# Mutating a minibinder against a DUF86 protein

The target is a DUF86 domain-containing protein from Methanomicrobiaceae.

Target sequence: MLKSREIFLRHILDEMLFLHEYSSGITFDDLVGDEVLKRSFLRSIEVIGEAAKNIPLDYREKHPKLPWKDMAGMRNRLIHAYFSVDWEIVWNVVSDEIPSFIPIIRQLIDSCNNHNFTKPENNR

Starting binder: SANPPGKSFYRLFRSQLRQQLRKALEAARSDEEREEVLREFLEDFPESKEEVEELFREILAEMAQ

Predicted starting complex, target first:
């Protein structure tokens, strides 16, 4: 149970780190003009959603600083046709919100592992 | 940039939900099929029942114009 939850939290973190890395140093126009990047961002959001759905509801309710319901809702059923996607909203999620979620996810993963000692974290 | 945490994520979810629900409702050929679409979406998004029901009503009202 704890190990399973940690795995899904790590999947979320990995995708958020990807989104943060590949949105850094570019503009909204760069995103819109790059078909590979657009597909990659939607795939990452989908993976975040699938992983979030697997986090138990009682756990999610204890950690309300993340938008769990909305994350868990972003699954393949909703991401079939990316020509219909509102890319300005995607950009705001990736550029504004994802960076603020990363340290929260890191702390949650850290709490899954801390049965002994607290260690300094590398925030990248 | 100044948005509260998760607000854009909610907007993305709601936008995609609306688009997929509208697509399914436009493909439906009867009121019975439209009710089946509603039931399927409520089953698929059980944590978002109010959003699904609200969007269902809004889309049907728009389609009736």
């Amino acid at each position: 149970m704890l190990k399973s939850r940690e795995i899904f939290l790590r999947h979320i973190l990995d995708e958020m780190l990807f989104l943060h890395e590949y949105s850094s140093g570019i503009t909204f126009d760069d995103l819109v003009g790059d078909e590979v990047l657009k597909r990659s961002f939607l795939r990452s959001i989908e993976v975040i959603g699938e992983a979030a759905k697997n986090i138990p509801l009682d756990y999610r309710e204890k950690h309300p600083k993340l938008p769990w319901k909305d994350m868990a809702g972003m699954r393949n059923r909703l991401i079939h046709a990316y020509f219909s996607v509102d890319w300005e909203i995607v950009w705001n999620v990736v550029s504004d919100e994802i960076p603020s979620f990363i340290p929260i996810i890191r702390q949650l993963i850290d709490s899954c592992n801390n049965h002994n000692f607290t260690k300094p974290e590398n925030n990248r | 940039s100044a948005n509260p945490p998760g607000k854009s994520f909610y907007r993305l979810f709601r936008s995609q939900l609306r688009q997929q629900l509208r697509k399914a409702l436009e493909a439906a050929r009867s009121d019975e099929e439209r009710e089946e679409v509603l039931r399927e979406f409520l089953e698929d998004f059980p944590e978002s029942k109010e959003e699904v029901e609200e969007l269902f009503r809004e889309i049907l009202a728009e389609m009736a114009q």

All structures and outcomes here are computed predictions, untested by experiment.

## His6, Arg7 and Ile16

Problem: The starting binder is the first reference. How does it respond to histidine in place of Gly6, arginine in place of Lys7 and isoleucine in place of Gln16?

Solution: The modelled interaction gets weaker, so the reference stays. In the binder's opening loop, His6 gains packing against target Pro67 and Phe101. In its first helix, however, Arg7 loses a backbone hydrogen bond to target Glu97, and nonpolar Ile16 cannot reproduce glutamine's bond to the backbone of target Leu78. These losses may outweigh the gain.

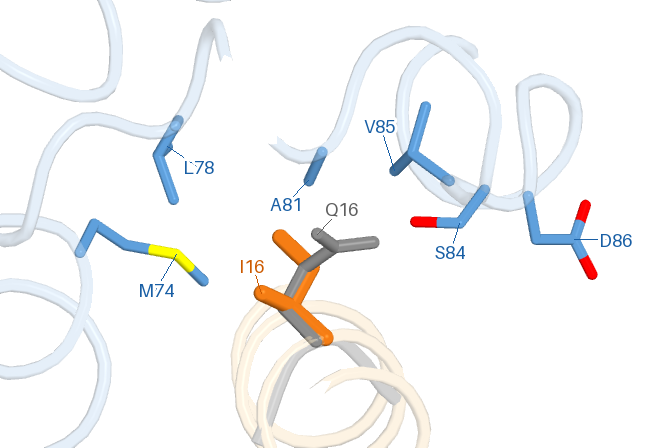
Isoleucine (orange) in place of Gln16 (gray), with target residues including Met74, Leu78 and Val85 in blue. Each close-up shows one of several predicted models, with close polar atoms joined by dashes; the discussion ignores those that don't recur across predictions.

## Arg12, Ile13 and Ile47

Problem: What happens with arginine in place of Leu12, isoleucine in place of Phe13 and isoleucine in place of Glu47?

Solution: The modelled interaction becomes much weaker, and the mutant cannot be placed reliably. In the reference, first-helix residues Leu12 and Phe13 cover a hydrophobic patch around target Met74, while loop residue Glu47 pairs with target Arg60. Burying arginine's charge in that patch is one plausible cost.

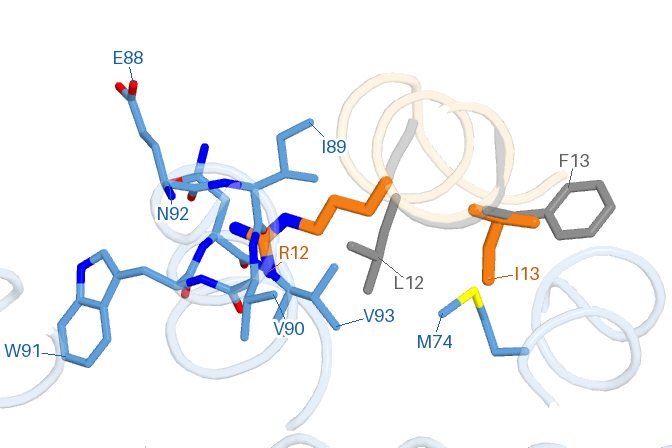
Arg12 and Ile13 overlaid on the reference pose, near target Met74, Ile89 and Val93.

## Phe10, Ile12 and Pro45

Problem: How does the binder fare with phenylalanine in place of Tyr10, isoleucine in place of Leu12 and proline in place of Phe45?

Solution: Predicted binding weakens sharply, leaving no dependable pose. In the reference, Tyr10 touches target Asp70, and loop residue Phe45 lies against target Arg75, Arg77 and Leu78. Proline could distort that loop, or beta-branched isoleucine could fit poorly at position 12.

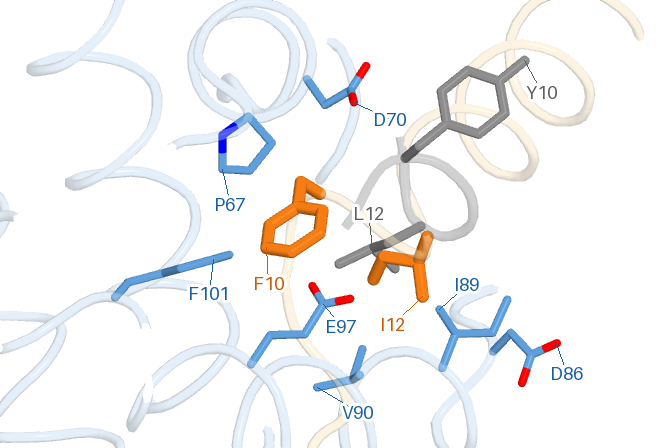
Ile12 and Phe10 superimposed on the reference pose, with target Asp70, Ile89 and Val90.

## Tyr6, Asn8 and Glu45

Problem: What follows from tyrosine in place of Gly6, asparagine in place of Ser8 and glutamate in place of Phe45?

Solution: The modelled interaction is about unchanged, and the reference is kept. Tyr6 rests against target Pro67 and Phe101, while Asn8, early in the first helix, adds a hydrogen bond to target Glu97. Glu45 trades aromatic packing for a salt bridge to target Arg77, and several contacts with target Leu78 disappear. Gains and losses seem to cancel.

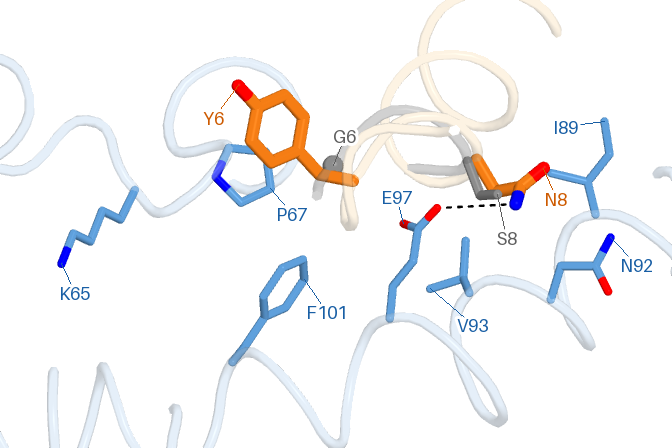
Asn8 and Tyr6 beside target Pro67, Asn92, Glu97 and Phe101.

## Arg8 and Arg9

Problem: What is the effect of arginine in place of both Ser8 and Phe9?

Solution: A far weaker modelled interaction results, with the binder's placement uncertain. The reference's Phe9 sits among target Pro67, Met71, Met74 and Val93. This greasy pocket probably suits a charge poorly, despite the target's nearby Asp70 and Glu97.

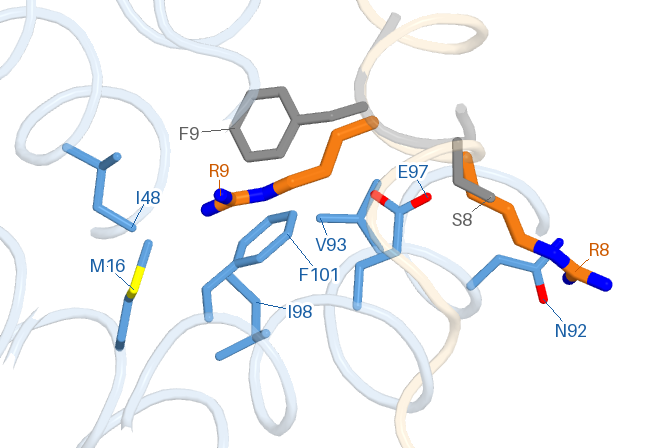
Arg9 and Arg8 laid over the reference pose, near target Val93, Glu97 and Phe101.

## Gly8 and Trp9

Problem: How do glycine in place of Ser8 and tryptophan in place of Phe9 compare with the reference?

Solution: Predicted strength holds roughly steady, and neither mutation is kept. The larger Trp9 reaches further, to target Ile45, Ile48, Ile98 and Phe101. Gly8 retains the backbone bond to target Glu97 but gives up serine's packing and may loosen the helix, perhaps offsetting that gain.

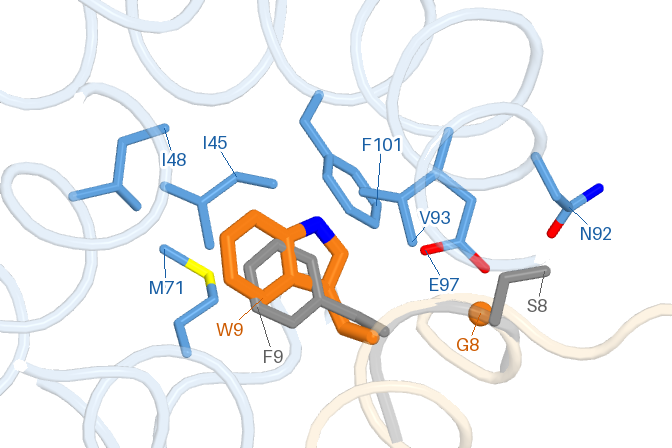
Trp9 and Gly8 with target Ile45, Ile48, Val93 and Phe101.

## Val13 and Ile41

Problem: What comes of valine in place of Phe13 and isoleucine in place of Phe41?

Solution: The modelled interaction weakens greatly. Val13 falls short of target Gly73 and Leu78, which the ring reaches in the reference. On the binder's second helix, Ile41 loses contact with target Arg77. The smaller side chains probably leave this stretch poorly covered.

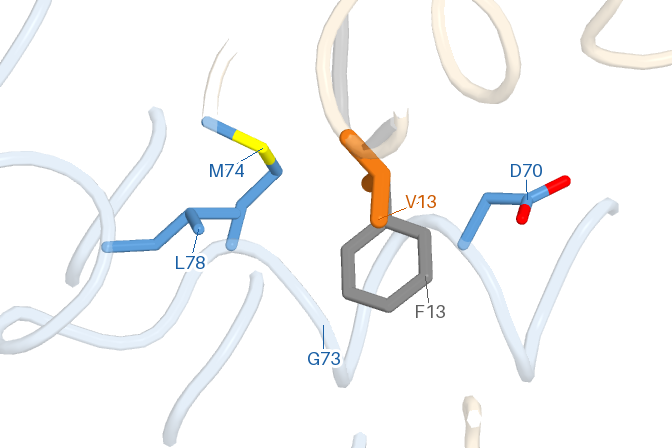
Valine in place of Phe13, facing target Asp70, Gly73, Met74 and Leu78.

## Met11, Arg13 and Asn15

Problem: What changes with methionine in place of Arg11, arginine in place of Phe13 and asparagine in place of Ser15?

Solution: This first-helix mutant has a weaker modelled interaction. Met11 preserves packing against target Ile89, and position 15 remains marginal. Arg13 forms a salt bridge with target Asp70, but loses target Leu78 and approaches the positive target Lys69. Repulsion and lost packing may cost more than the bridge returns.

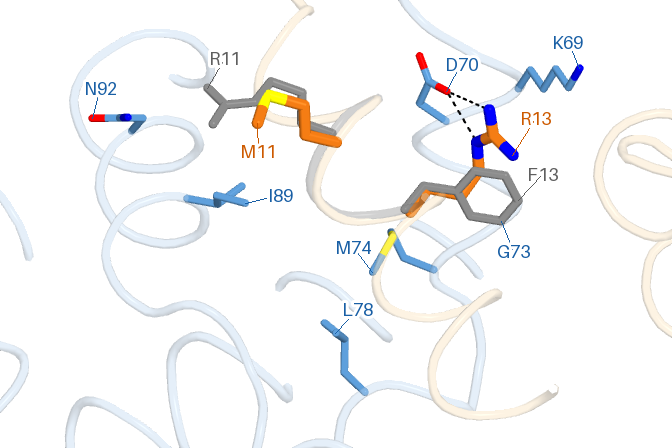
Arg13 and Met11 near target Lys69, Asp70 and Ile89.

## His15, Glu20 and Glu24

Problem: How does the binder respond to histidine in place of Ser15 and glutamate in place of both Gln20 and Ala24?

Solution: The modelled interaction gets stronger, and this mutant becomes the reference. Where serine only grazes the target, His15 packs against its Asp86 and Ile89 and hydrogen-bonds to its Ser84 backbone, a bond binder Gln19 gives up. Further along the helix, Glu20 adds a hydrogen bond to target His80, and Glu24 reaches target Arg77, which alanine cannot. Both fuller packing and complementary charge may contribute.

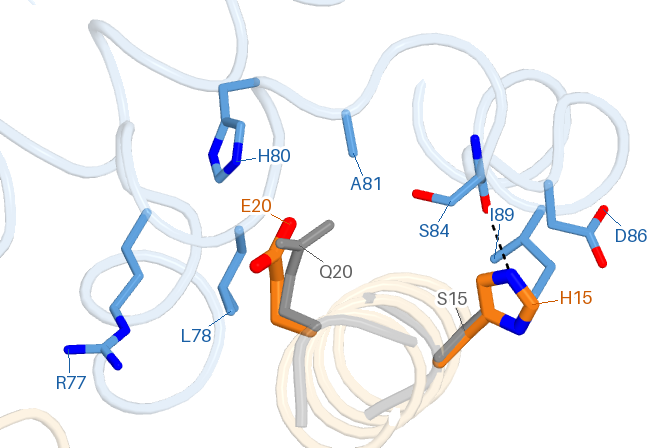
Glu20 and His15 alongside target His80, Ser84, Asp86 and Ile89.

## Ile8, Phe10 and Ala50

Problem: What happens with isoleucine in place of Ser8, phenylalanine in place of Tyr10 and alanine in place of Glu50?

Solution: Predicted binding is much weaker, and no trustworthy pose emerges. Isoleucine may crowd the partly polar site that serine occupies by target Asn92 and Glu97, while Phe10 removes a hydroxyl from a residue touching target Asp70. Third-helix Glu50 has no consistent target partner, so contacts cannot explain any part it plays.

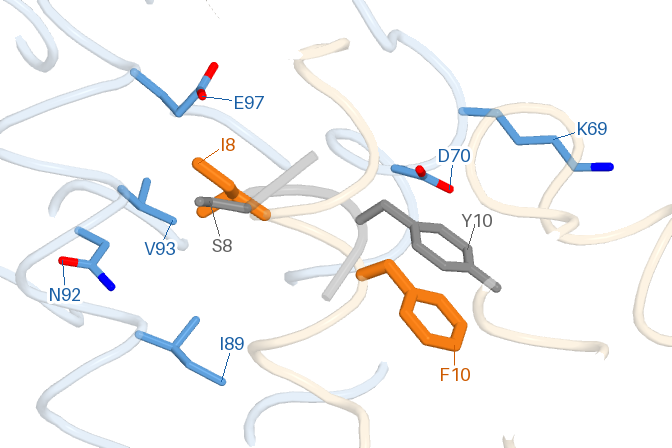
Ile8 and Phe10 with target Asp70, Asn92 and Glu97.

## Asn9 and Ile45

Problem: What results from asparagine in place of Phe9 and isoleucine in place of Phe45?

Solution: The modelled interaction gets far weaker, with no clear docking arrangement. Two rings are removed, one from the pocket by target Met71 and one from beside target Arg77 and Leu78. Small, polar asparagine is probably a poor filler for that pocket, though Ile45 may share the blame.

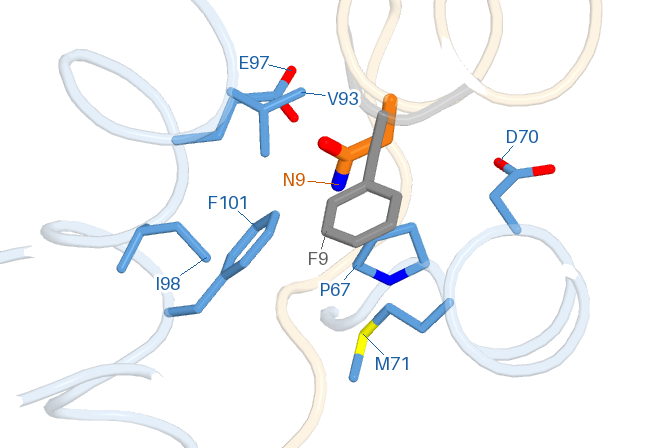
Asn9 overlaid on the reference pose, among target Pro67, Met71 and Val93.

## Asn8, Met9 and Met16

Problem: How does a mutant fare with asparagine in place of Ser8 and methionine in place of both Phe9 and Gln16?

Solution: A stronger modelled interaction makes this the new reference. Asn8 keeps serine's contacts, and Met9 keeps most of phenylalanine's. Met16 sacrifices the hydrogen bond to target Leu78 but lies against target Met74, Leu78, Val85 and now Ala81. Flexible, nonpolar methionine plausibly suits this hydrophobic surface, although no mutation can be credited alone.

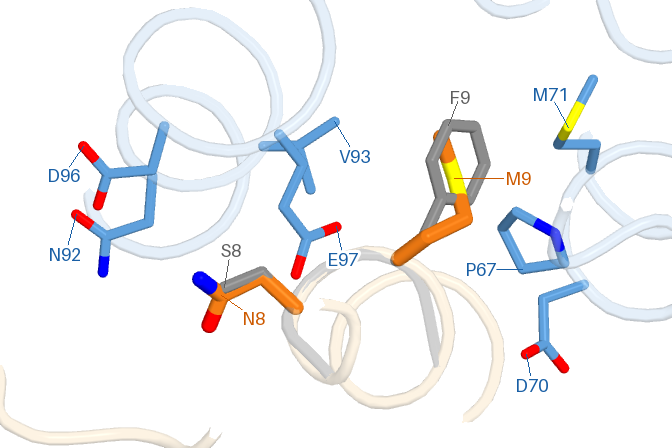
Met9 and Asn8 next to target Pro67, Met71, Val93 and Glu97.

## Phe5 and Leu45

Problem: What is the effect of phenylalanine in place of Pro5 and leucine in place of Phe45?

Solution: The modelled interaction hardly shifts, so the reference stands. Phe5 gives the opening loop a new contact with target Lys65, while Leu45 loses the ring's packing against target Arg77 and Leu78. One loop may gain what the other surrenders.

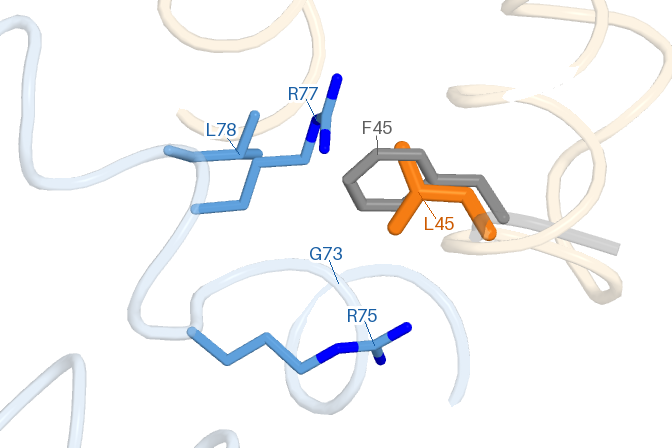
Leucine in place of Phe45, near target Gly73, Arg75, Arg77 and Leu78.

## Leu5, Trp13 and Ala41

Problem: What follows from leucine in place of Pro5, tryptophan in place of Phe13 and alanine in place of Phe41?

Solution: Predicted binding weakens. Leu5 picks up target Lys65 and Phe101, but Trp13, despite its size, loses target Asp70 and Leu78, and Ala41 cannot reach target Arg77. Shape may matter more than bulk at position 13.

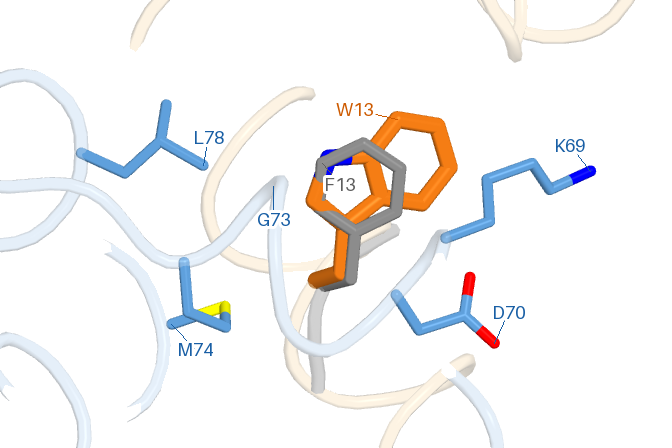
Tryptophan in place of Phe13, with target Asp70, Gly73, Met74 and Leu78.

## Arg7, Trp17 and Glu41

Problem: What comes of arginine in place of Lys7, tryptophan in place of Leu17 and glutamate in place of Phe41?

Solution: The modelled interaction is much weaker, and the pose is unresolved. In the reference, Lys7 bonds through its backbone to target Glu97, Leu17 brushes target Leu78, and Phe41 meets target Arg77. Added bulk at 17 or charge at 41 might disturb packing between the binder's own helices.

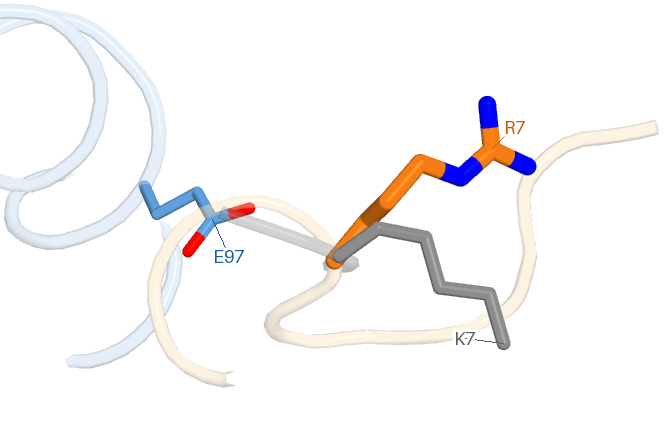
Arginine in place of Lys7, beside target Glu97.

## Phe5 and Pro7

Problem: What changes with phenylalanine in place of Pro5 and proline in place of Lys7?

Solution: The modelled interaction strengthens, and both mutations join the reference. Phe5 again meets target Lys65. Pro7 loses the backbone bond to target Glu97, but binder Asn3 now hydrogen-bonds to the backbones of target Pro64 and Leu66 and touches target Pro67. Rigid proline at the start of the helix may help steer the loop toward the target.

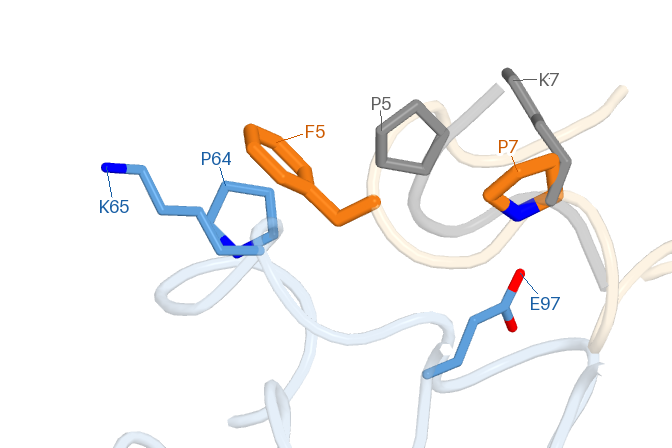
Phe5 and Pro7 near target Pro64, Lys65 and Glu97, with the previous binder overlaid on the new pose.

## Glu1, Trp16 and Tyr48

Problem: How does the binder respond to glutamate in place of Ser1, tryptophan in place of Met16 and tyrosine in place of Ser48?

Solution: The modelled interaction gets far weaker. Trp16 additionally reaches target Leu42, and loop residue Tyr48 gains hydrogen bonds to target Lys69 and Asp70, while Glu1 finds no partner. However, binder Asn3 loses its bonds to the target backbone, and binder Phe13 loses target Asp70. Bulkier side chains may shift the binder, though contacts alone do not explain so large a drop.

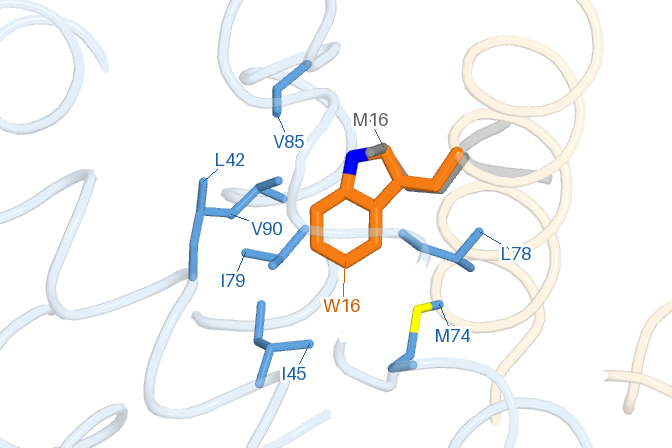
Tryptophan in place of Met16, among target Leu42, Met74, Leu78 and Val85.

## What this target wants from a binder

The best design is the Phe5 and Pro7 mutant, which also inherits Asn8, Met9, His15, Met16, Glu20 and Glu24. Its modelled interaction is far stronger than the starting binder's, and its interface is predicted with confidence.

Final binder: SANPFGPNMYRLFRHMLRQELRKELEAARSDEEREEVLREFLEDFPESKEEVEELFREILAEMAQ

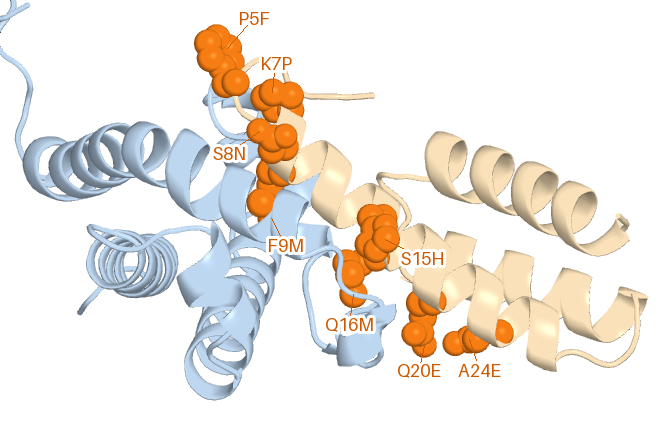
The final complex, with the target pale blue, the binder pale orange and mutated side chains as orange spheres.

The predictions favor a hydrophobic face on the binder's first helix, covering target Met71, Met74, Leu78 and Val93: methionine or an aromatic at 9, leucine at 12, phenylalanine at 13 and methionine at 16. Beside it they favor a small polar residue at 8, near target Glu97, and histidine at 15, near target Ser84.

Around target Arg77, the preferred design combines the rings of Phe41 and Phe45 with acidic Glu20, Glu24 and Asp44, although position 45 tolerates some substitution. Binder Glu47 and Glu51 pair with target Arg60 and Lys69, and Phe5 with Pro7 appears to help the opening loop engage.

The predictions argue against charged or polar residues at 9, tryptophan at 16, and replacing Leu12, Phe13 or Phe41. Because every mutant combines mutations, each of these preferences remains an inference.